# Shaping a minibinder against a bacterial lysozyme

Our target is a lysozyme from Pseudomonadota. The site we are looking at combines a loop-rich stretch, where backbone is available for hydrogen bonding, with a largely hydrophobic helical face.

Here is the target: MSQIIPLLGFEEGFKATPYYDSLGYPTIGTGFLIGPKNAPLSYYTFTLPKEVSDVWLQTLIAKILVQMHSTPIIMAAINACNGPRQDVLTSMSFQMGVQGLAGFKNTLAMIAAENFTGAASGMLNSAWARQTPARAKRHAEVMRTGTMEAYKGLI

And here is our starting binder, 66 residues long: VSAFFSGRSISLDELASLVIESLERGFSGSSPERKEYRLDAFKKTAKILREQGIDEVEVEIVFSED

In silico complex, binder last:
Amino acid sequence: MSQIIPLLGFEEGFKATPYYDSLGYPTIGTGFLIGPKNAPLSYYTFTLPKEVSDVWLQTLIAKILVQMHSTPIIMAAINACNGPRQDVLTSMSFQMGVQGLAGFKNTLAMIAAENFTGAASGMLNSAWARQTPARAKRHAEVMRTGTMEAYKGLI
Amino acid sequence: VSAFFSGRSISLDELASLVIESLERGFSGSSPERKEYRLDAFKKTAKILREQGIDEVEVEIVFSED
């Protein structure tokens, strides 16, 4: 059973009002980009109720899954994964884009070959892991173990 | 001072107009594919909420000075 919704809720957080993400992009809800870098937040004159945010997250995930399934190197990795490992791939696609995940070629090949320990190491040896180290450690542990133990008590 | 002090009930369609206008503005310099991706996701969101019988939502409207 997929836990992608609560996983992204934890990793992205929820905020009903506009805010800047770590790169200076106007954002709302569960990590939804709404404007160009450094645009004034006062430009965005609405708030987002949680129930709207939750459905919006679902529609974005559905679009991401279609793109992931249409990307052969990613689909090969998905086919080797259980639910928790698939949720990690979806979470990475949400954070960096499907093409960003597709750039993890050696890691995705290791996943497709069921070398999950090697894949977890590859995930941690990345610019992504340097930029968001705590998230990368949680994701790598899920990839290594195939369990959601790294998220116990968090989601 | 926070811009949030009270909730207002508005129609889902009114919220959708505000979100769509913001996304149109926010991605006006982006490729058509990136802009349409985000617009389509929210339009589907609004459709799903209407199908669930949600026609009004509580929001806060924050005025911006031009």

Every structure and outcome here comes from computational prediction, with no measurements of binding.

The binder's first helix lies against target I34, Y44 and F46. Its second follows the target helix from V52 to K63, while a strand and loop pass target P49 and T47. In each round, a script edits the running best.

## The helices and the target's loops

Round 1 is G26M+K44Y, which is predicted to lower affinity. In the first helix, M26 leans on target L33 through P36, a loop that glycine only grazed. In the second, Y44 removes a positive charge beside target K63. Both sound helpful, but binder F27 and A41 lose contacts, and we cannot tell which edit is responsible.

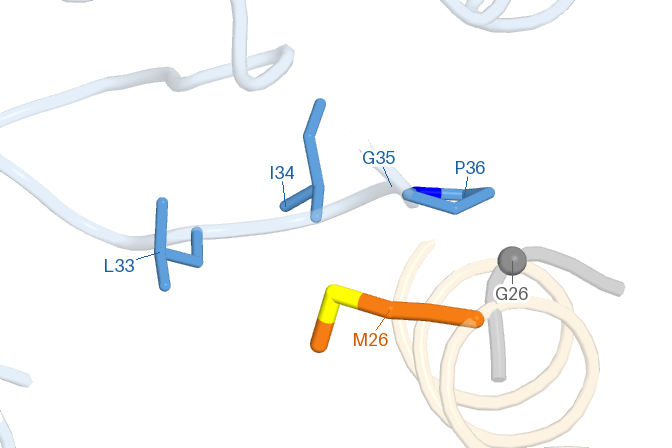
G26M beside target L33 through P36, with the old side chain gray, the new one orange and target residues blue. Dashes in these pictures mark polar contacts in a single prediction; the text follows the consensus of the predictions, so the two can differ.

In round 2, the S22M+Y37K variant is expected to lose much of its affinity. Binder S22 rested against target Y44, and binder Y37 against target L60 and K63; now the model cannot place the binder reliably. The new lysine might repel target K63, though either edit could be at fault.

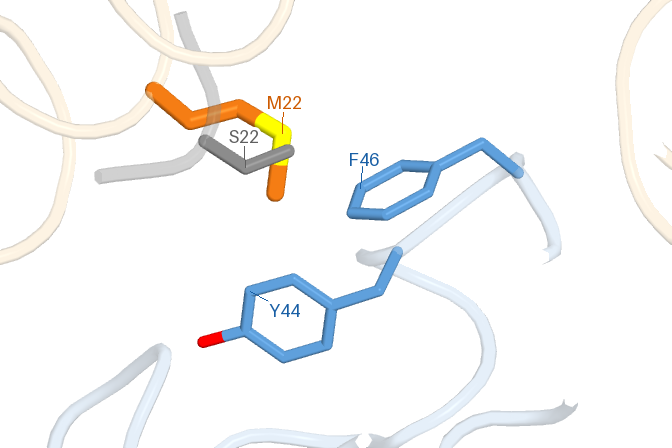
S22M, laid onto the earlier pose, near target Y44 and F46.

Round 3 gives us L15Y, modelled to associate more readily than the running best, so we carry it forward. This first-helix position trades hydrophobic contact with target F46 and V52 for a hydrogen bond to the backbone of target T47. Binder S22 also gains hydrogen bonds to target Y43 and T45. This stretch seems to reward polar partners.

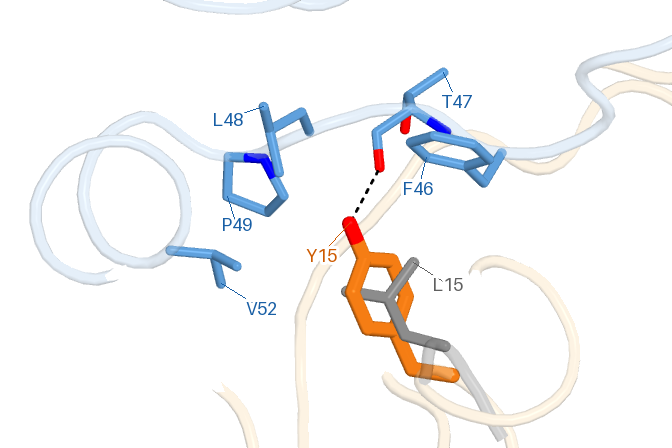
L15Y near target F46 through P49 and V52.

With S22L, in round 4, predicted binding suffers badly. Leucine still touches target F46, but its side chain cannot make serine's hydrogen bonds to target Y43 and T45. Covering polar groups without offering them a partner is a likely cost.

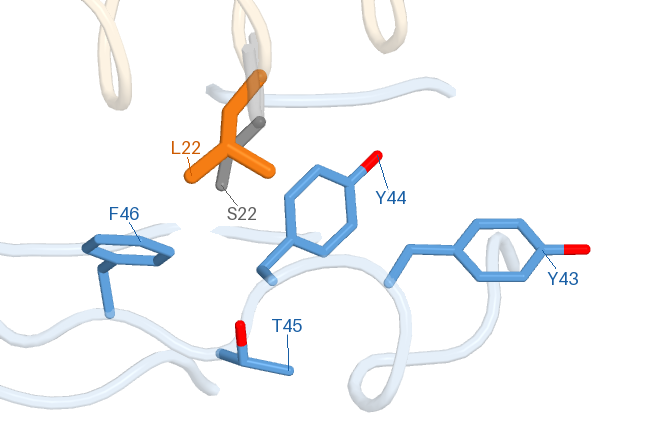
S22L beside target Y43 through F46.

In round 5, S22R+E60D sharply reduces computed binding. Arginine bonds to the side chain of target T45 but loses serine's bonds to the backbone. In the binder's loop, D60 keeps a bond to target T47, so suspicion falls on the arginine.

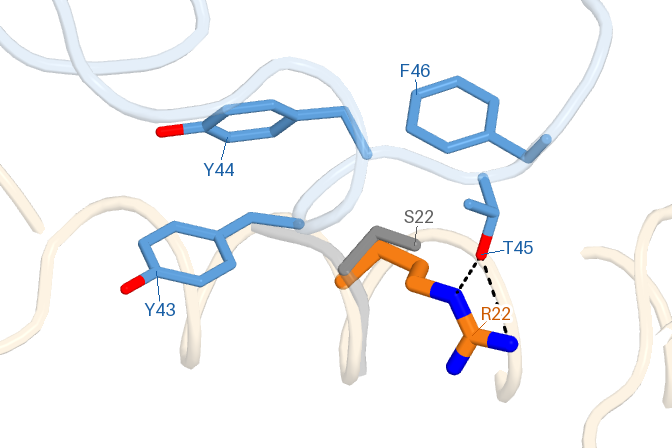
S22R beside target Y43 through F46.

Round 6, G26S+V62S, is predicted to be affinity-lowering. Binder S26 gains hydrogen bonds to target I34 and Y44, and loop position 62, previously unengaged, pairs its backbone with target T45. But binder S22 loses its hold on target Y43 and Y44, so new bonds may come at the expense of existing ones.

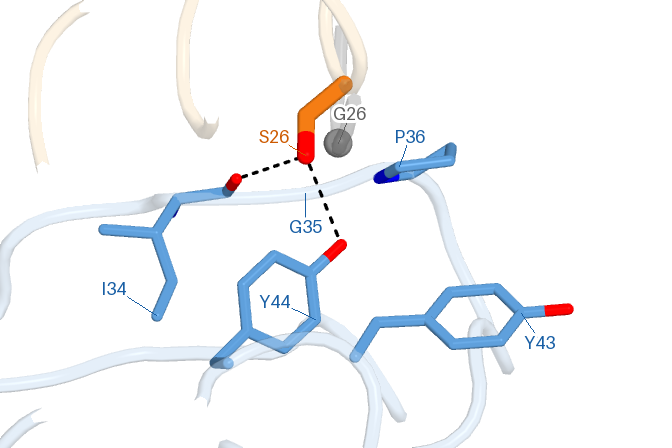
G26S among target I34, G35, P36, Y43 and Y44.

## The helical face and the stretch around target T45

In round 7, the F42L variant is expected to lose a great deal of affinity. Binder F42, in the second helix, sits against target W56, and with leucine no dependable complex emerges. Hydrophobicity alone apparently cannot replace the broad aromatic ring.

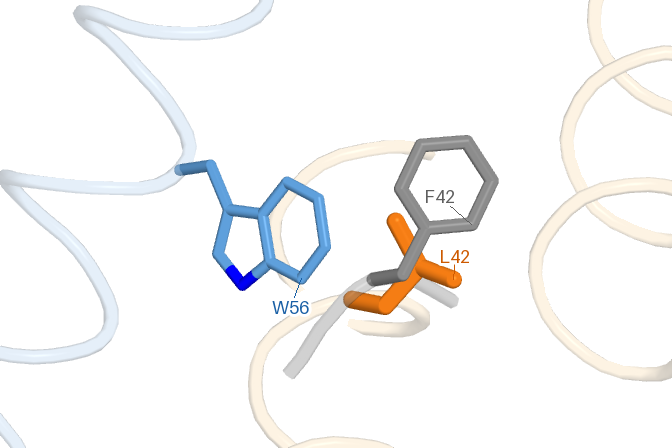
F42L next to target W56.

Round 8 gives us R25M+A41Y, modelled to associate far less readily. In the first helix, M25 loses arginine's bond to the backbone of target Y43. In the second, Y41 keeps alanine's contacts, but binder V19 and L23 lose touch with target W56. Perhaps the bulky tyrosine props the surfaces apart.

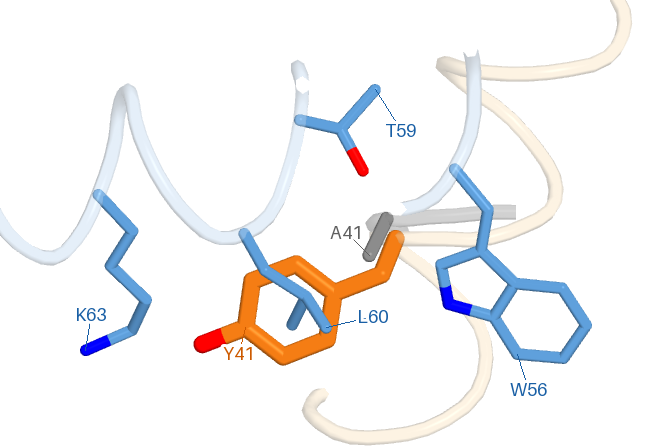
A41Y near target W56, T59, L60 and K63.

With S22Q+Y37F, in round 9, predicted binding improves, and both edits join L15Y in the running best. Glutamine keeps hydrogen bonds to both the backbone and side chain of target T45. Binder F37 gives up tyrosine's bond to target Q67 but reaches the hydrophobic target L60, and binder V62 gains backbone pairing with target T45. We cannot divide the credit between the edits.

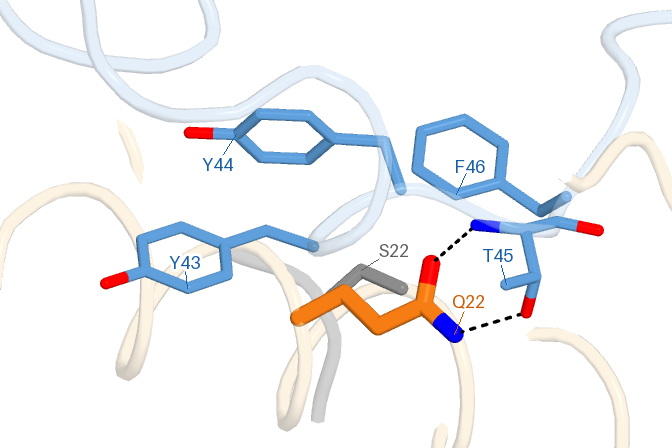
S22Q beside target Y43 through F46.

## Around target Y43, T47 and P49

In round 10, F5W+E60D does not appreciably alter computed binding, so the running best stays. Binder loop position 5 has no lasting target contact with either ring. Binder D60 loses backbone pairing with target T47 but retains a hydrogen bond to it, which may be enough.

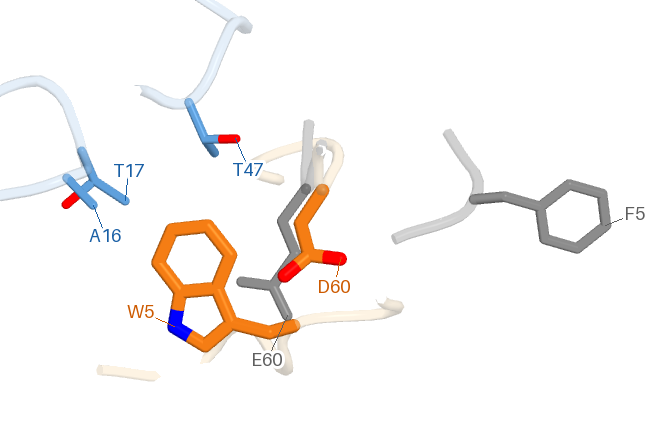
F5W+E60D, with target A16, T17 and T47.

Round 11, Q22N+V59A, is predicted to roughly preserve affinity, and is not kept. Asparagine offers the same amide on a shorter arm and makes the same bonds to target T45. On the binder's strand, A59 picks up contact with target P49 as binder V57 loses it.

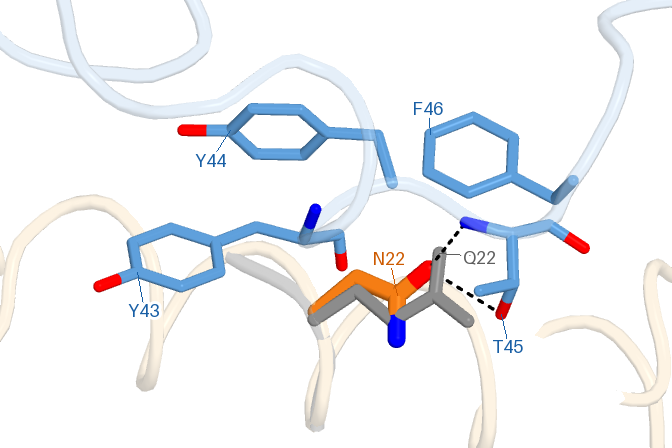
Q22N beside target Y43 through F46.

In round 12, the R25I+A41S variant is expected to keep about the same affinity, and is also set aside. Isoleucine touches target Y43 without arginine's hydrogen bond, while serine adds a bond to target W56. These could offset each other, or the arginine's bond may be dispensable, which would point toward tyrosine's bulk in round 8.

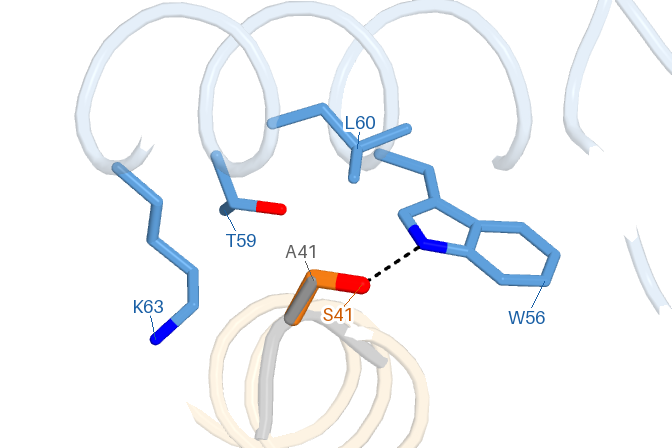
A41S near target W56, T59, L60 and K63.

Round 13 gives us G26L, modelled to associate much less readily. Leucine presses against target Y43 and Y44, which glycine only brushed, while binder R25 and Q22 lose their respective contacts with them. As in the earlier edits here, adding a side chain seems to unsettle the neighbours.

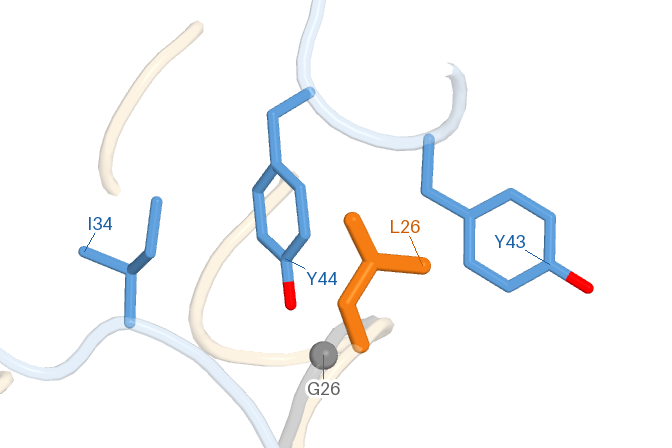
G26L among target I34, Y43 and Y44.

With F5W alone, in round 14, predicted binding is essentially unaffected, and we keep phenylalanine. Neither ring steadily engages the target. Binder V62 loses its pairing with target T45, at no evident cost.

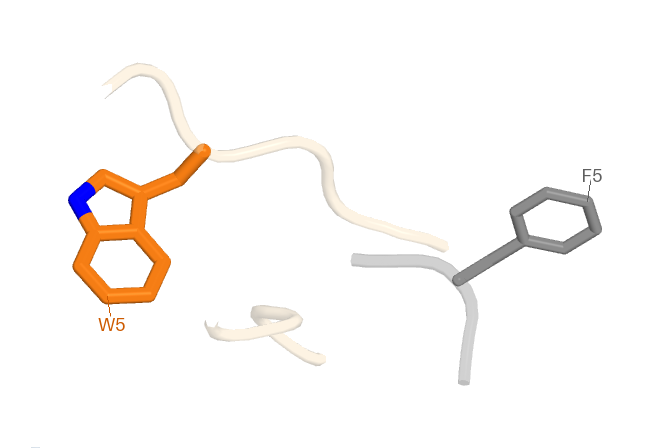
F5W, with the old binder laid onto the new pose and no target residue close enough to draw.

## The binder's helices and flanking strand

In round 15, Y15A+R38L greatly reduces computed binding. Alanine removes the hydroxyl that reached target T47, and leucine replaces a second-helix arginine lying against target L33. The binder's placement becomes uncertain, so we have no new contacts to separate the effects.

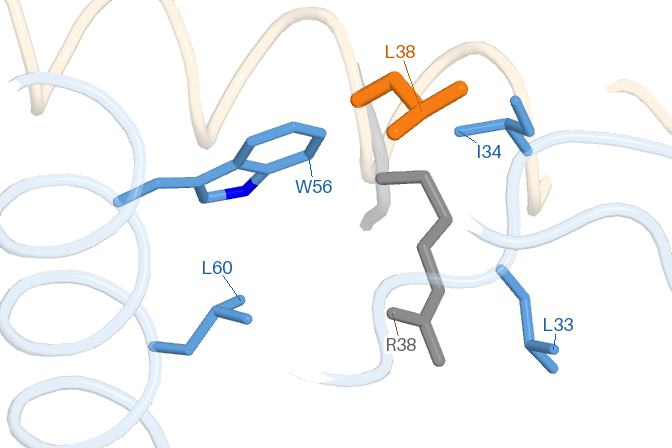
R38L near target L33, I34, W56 and L60.

Round 16, V57W+I61E, is predicted to lower affinity. On the strand, tryptophan adds target V52 to valine's contact with target P49. In the loop, glutamate loses isoleucine's contact with target T45, and binder E60 and V62 shed backbone hydrogen bonds. A loosened loop may outweigh the extra packing.

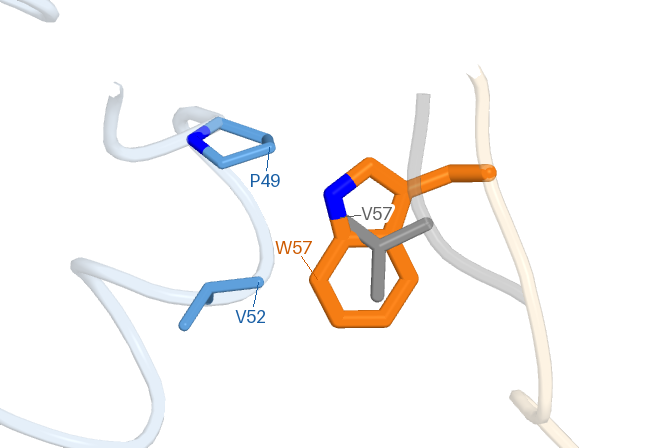
V57W beside target P49 and V52.

In round 17, the V59A+E60D variant is expected to roughly match the running best's affinity, and is not adopted. Binder A59 again takes over target P49 from binder V57. Binder D60 holds target T47 through its backbone, as glutamate did, which may explain why shortening the side chain matters little.

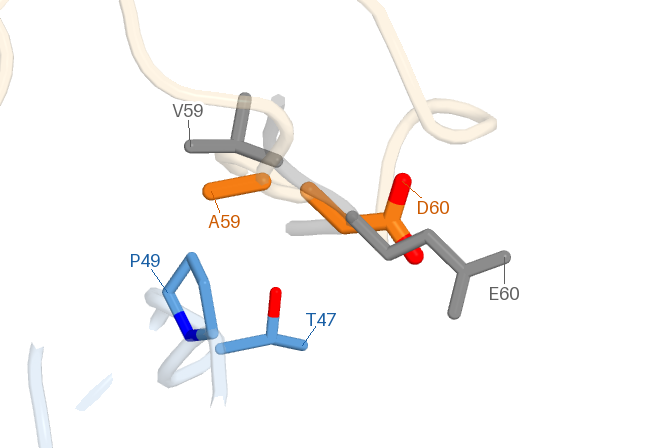
V59A+E60D beside target T47 and P49.

Round 18 gives us V59A alone, modelled to associate about as readily as the running best, which stays. Valine only skimmed target T47; alanine meets target P49 in place of binder V57, and binder Y15 gains contact with target F46. It looks like an even trade.

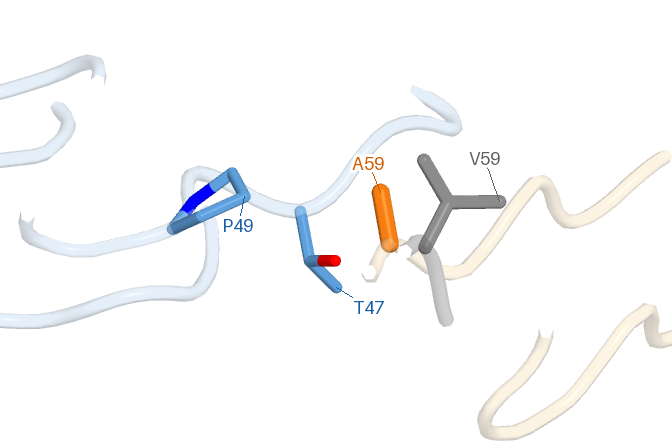
V59A beside target T47 and P49.

With F42N, in round 19, predicted binding suffers severely. A small polar amide replaces the ring against target W56, and the model finds no convincing arrangement. Taken with leucine, this suggests that phenylalanine's size and shape support the interface, the binder's own fold, or both.

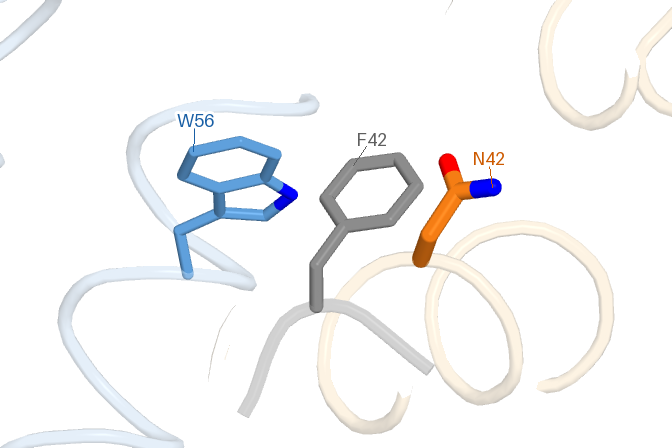
F42N next to target W56.

## The interface as a whole

Our overall best is L15Y+S22Q+Y37F. It is predicted to bind far better than the start, with a confidently modelled interface.

Here is its sequence: VSAFFSGRSISLDEYASLVIEQLERGFSGSSPERKEFRLDAFKKTAKILREQGIDEVEVEIVFSED

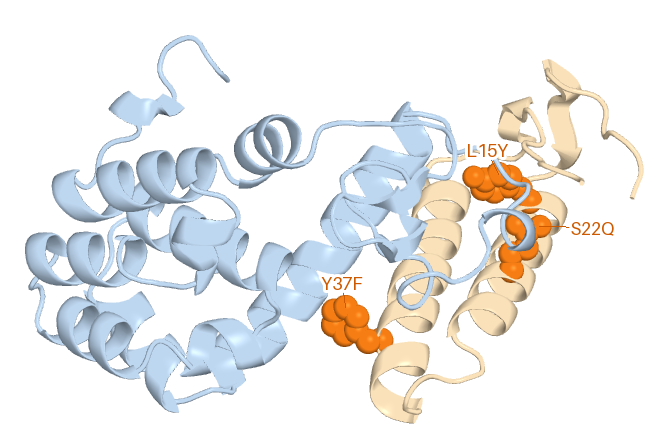
The whole complex, with the target pale blue, the binder pale orange and the L15Y+S22Q+Y37F side chains as orange spheres.

So what does this target want? Along its loop, the predictions favor side chains that hydrogen-bond to backbone: tyrosine at binder position 15 for target T47, and glutamine, asparagine or serine at binder position 22 for target T45. The binder's own loop adds backbone pairing on either side of its I61.

On the helical face, they favor binder F42 against target W56, an aromatic ring at binder position 37, and probably a small residue at 41. Binder V19, L23, I48 and L49 supply hydrophobic contact, and binder D40 forms a salt bridge with target K63, though none of these is tested by an edit. Binder positions 5, 59 and 60 appear tolerant of the changes tried.

What the predictions discourage is replacing the binder's G26, giving up its F42 ring, or putting anything at position 22 that leaves the backbone of target T45 without that hydrogen bond.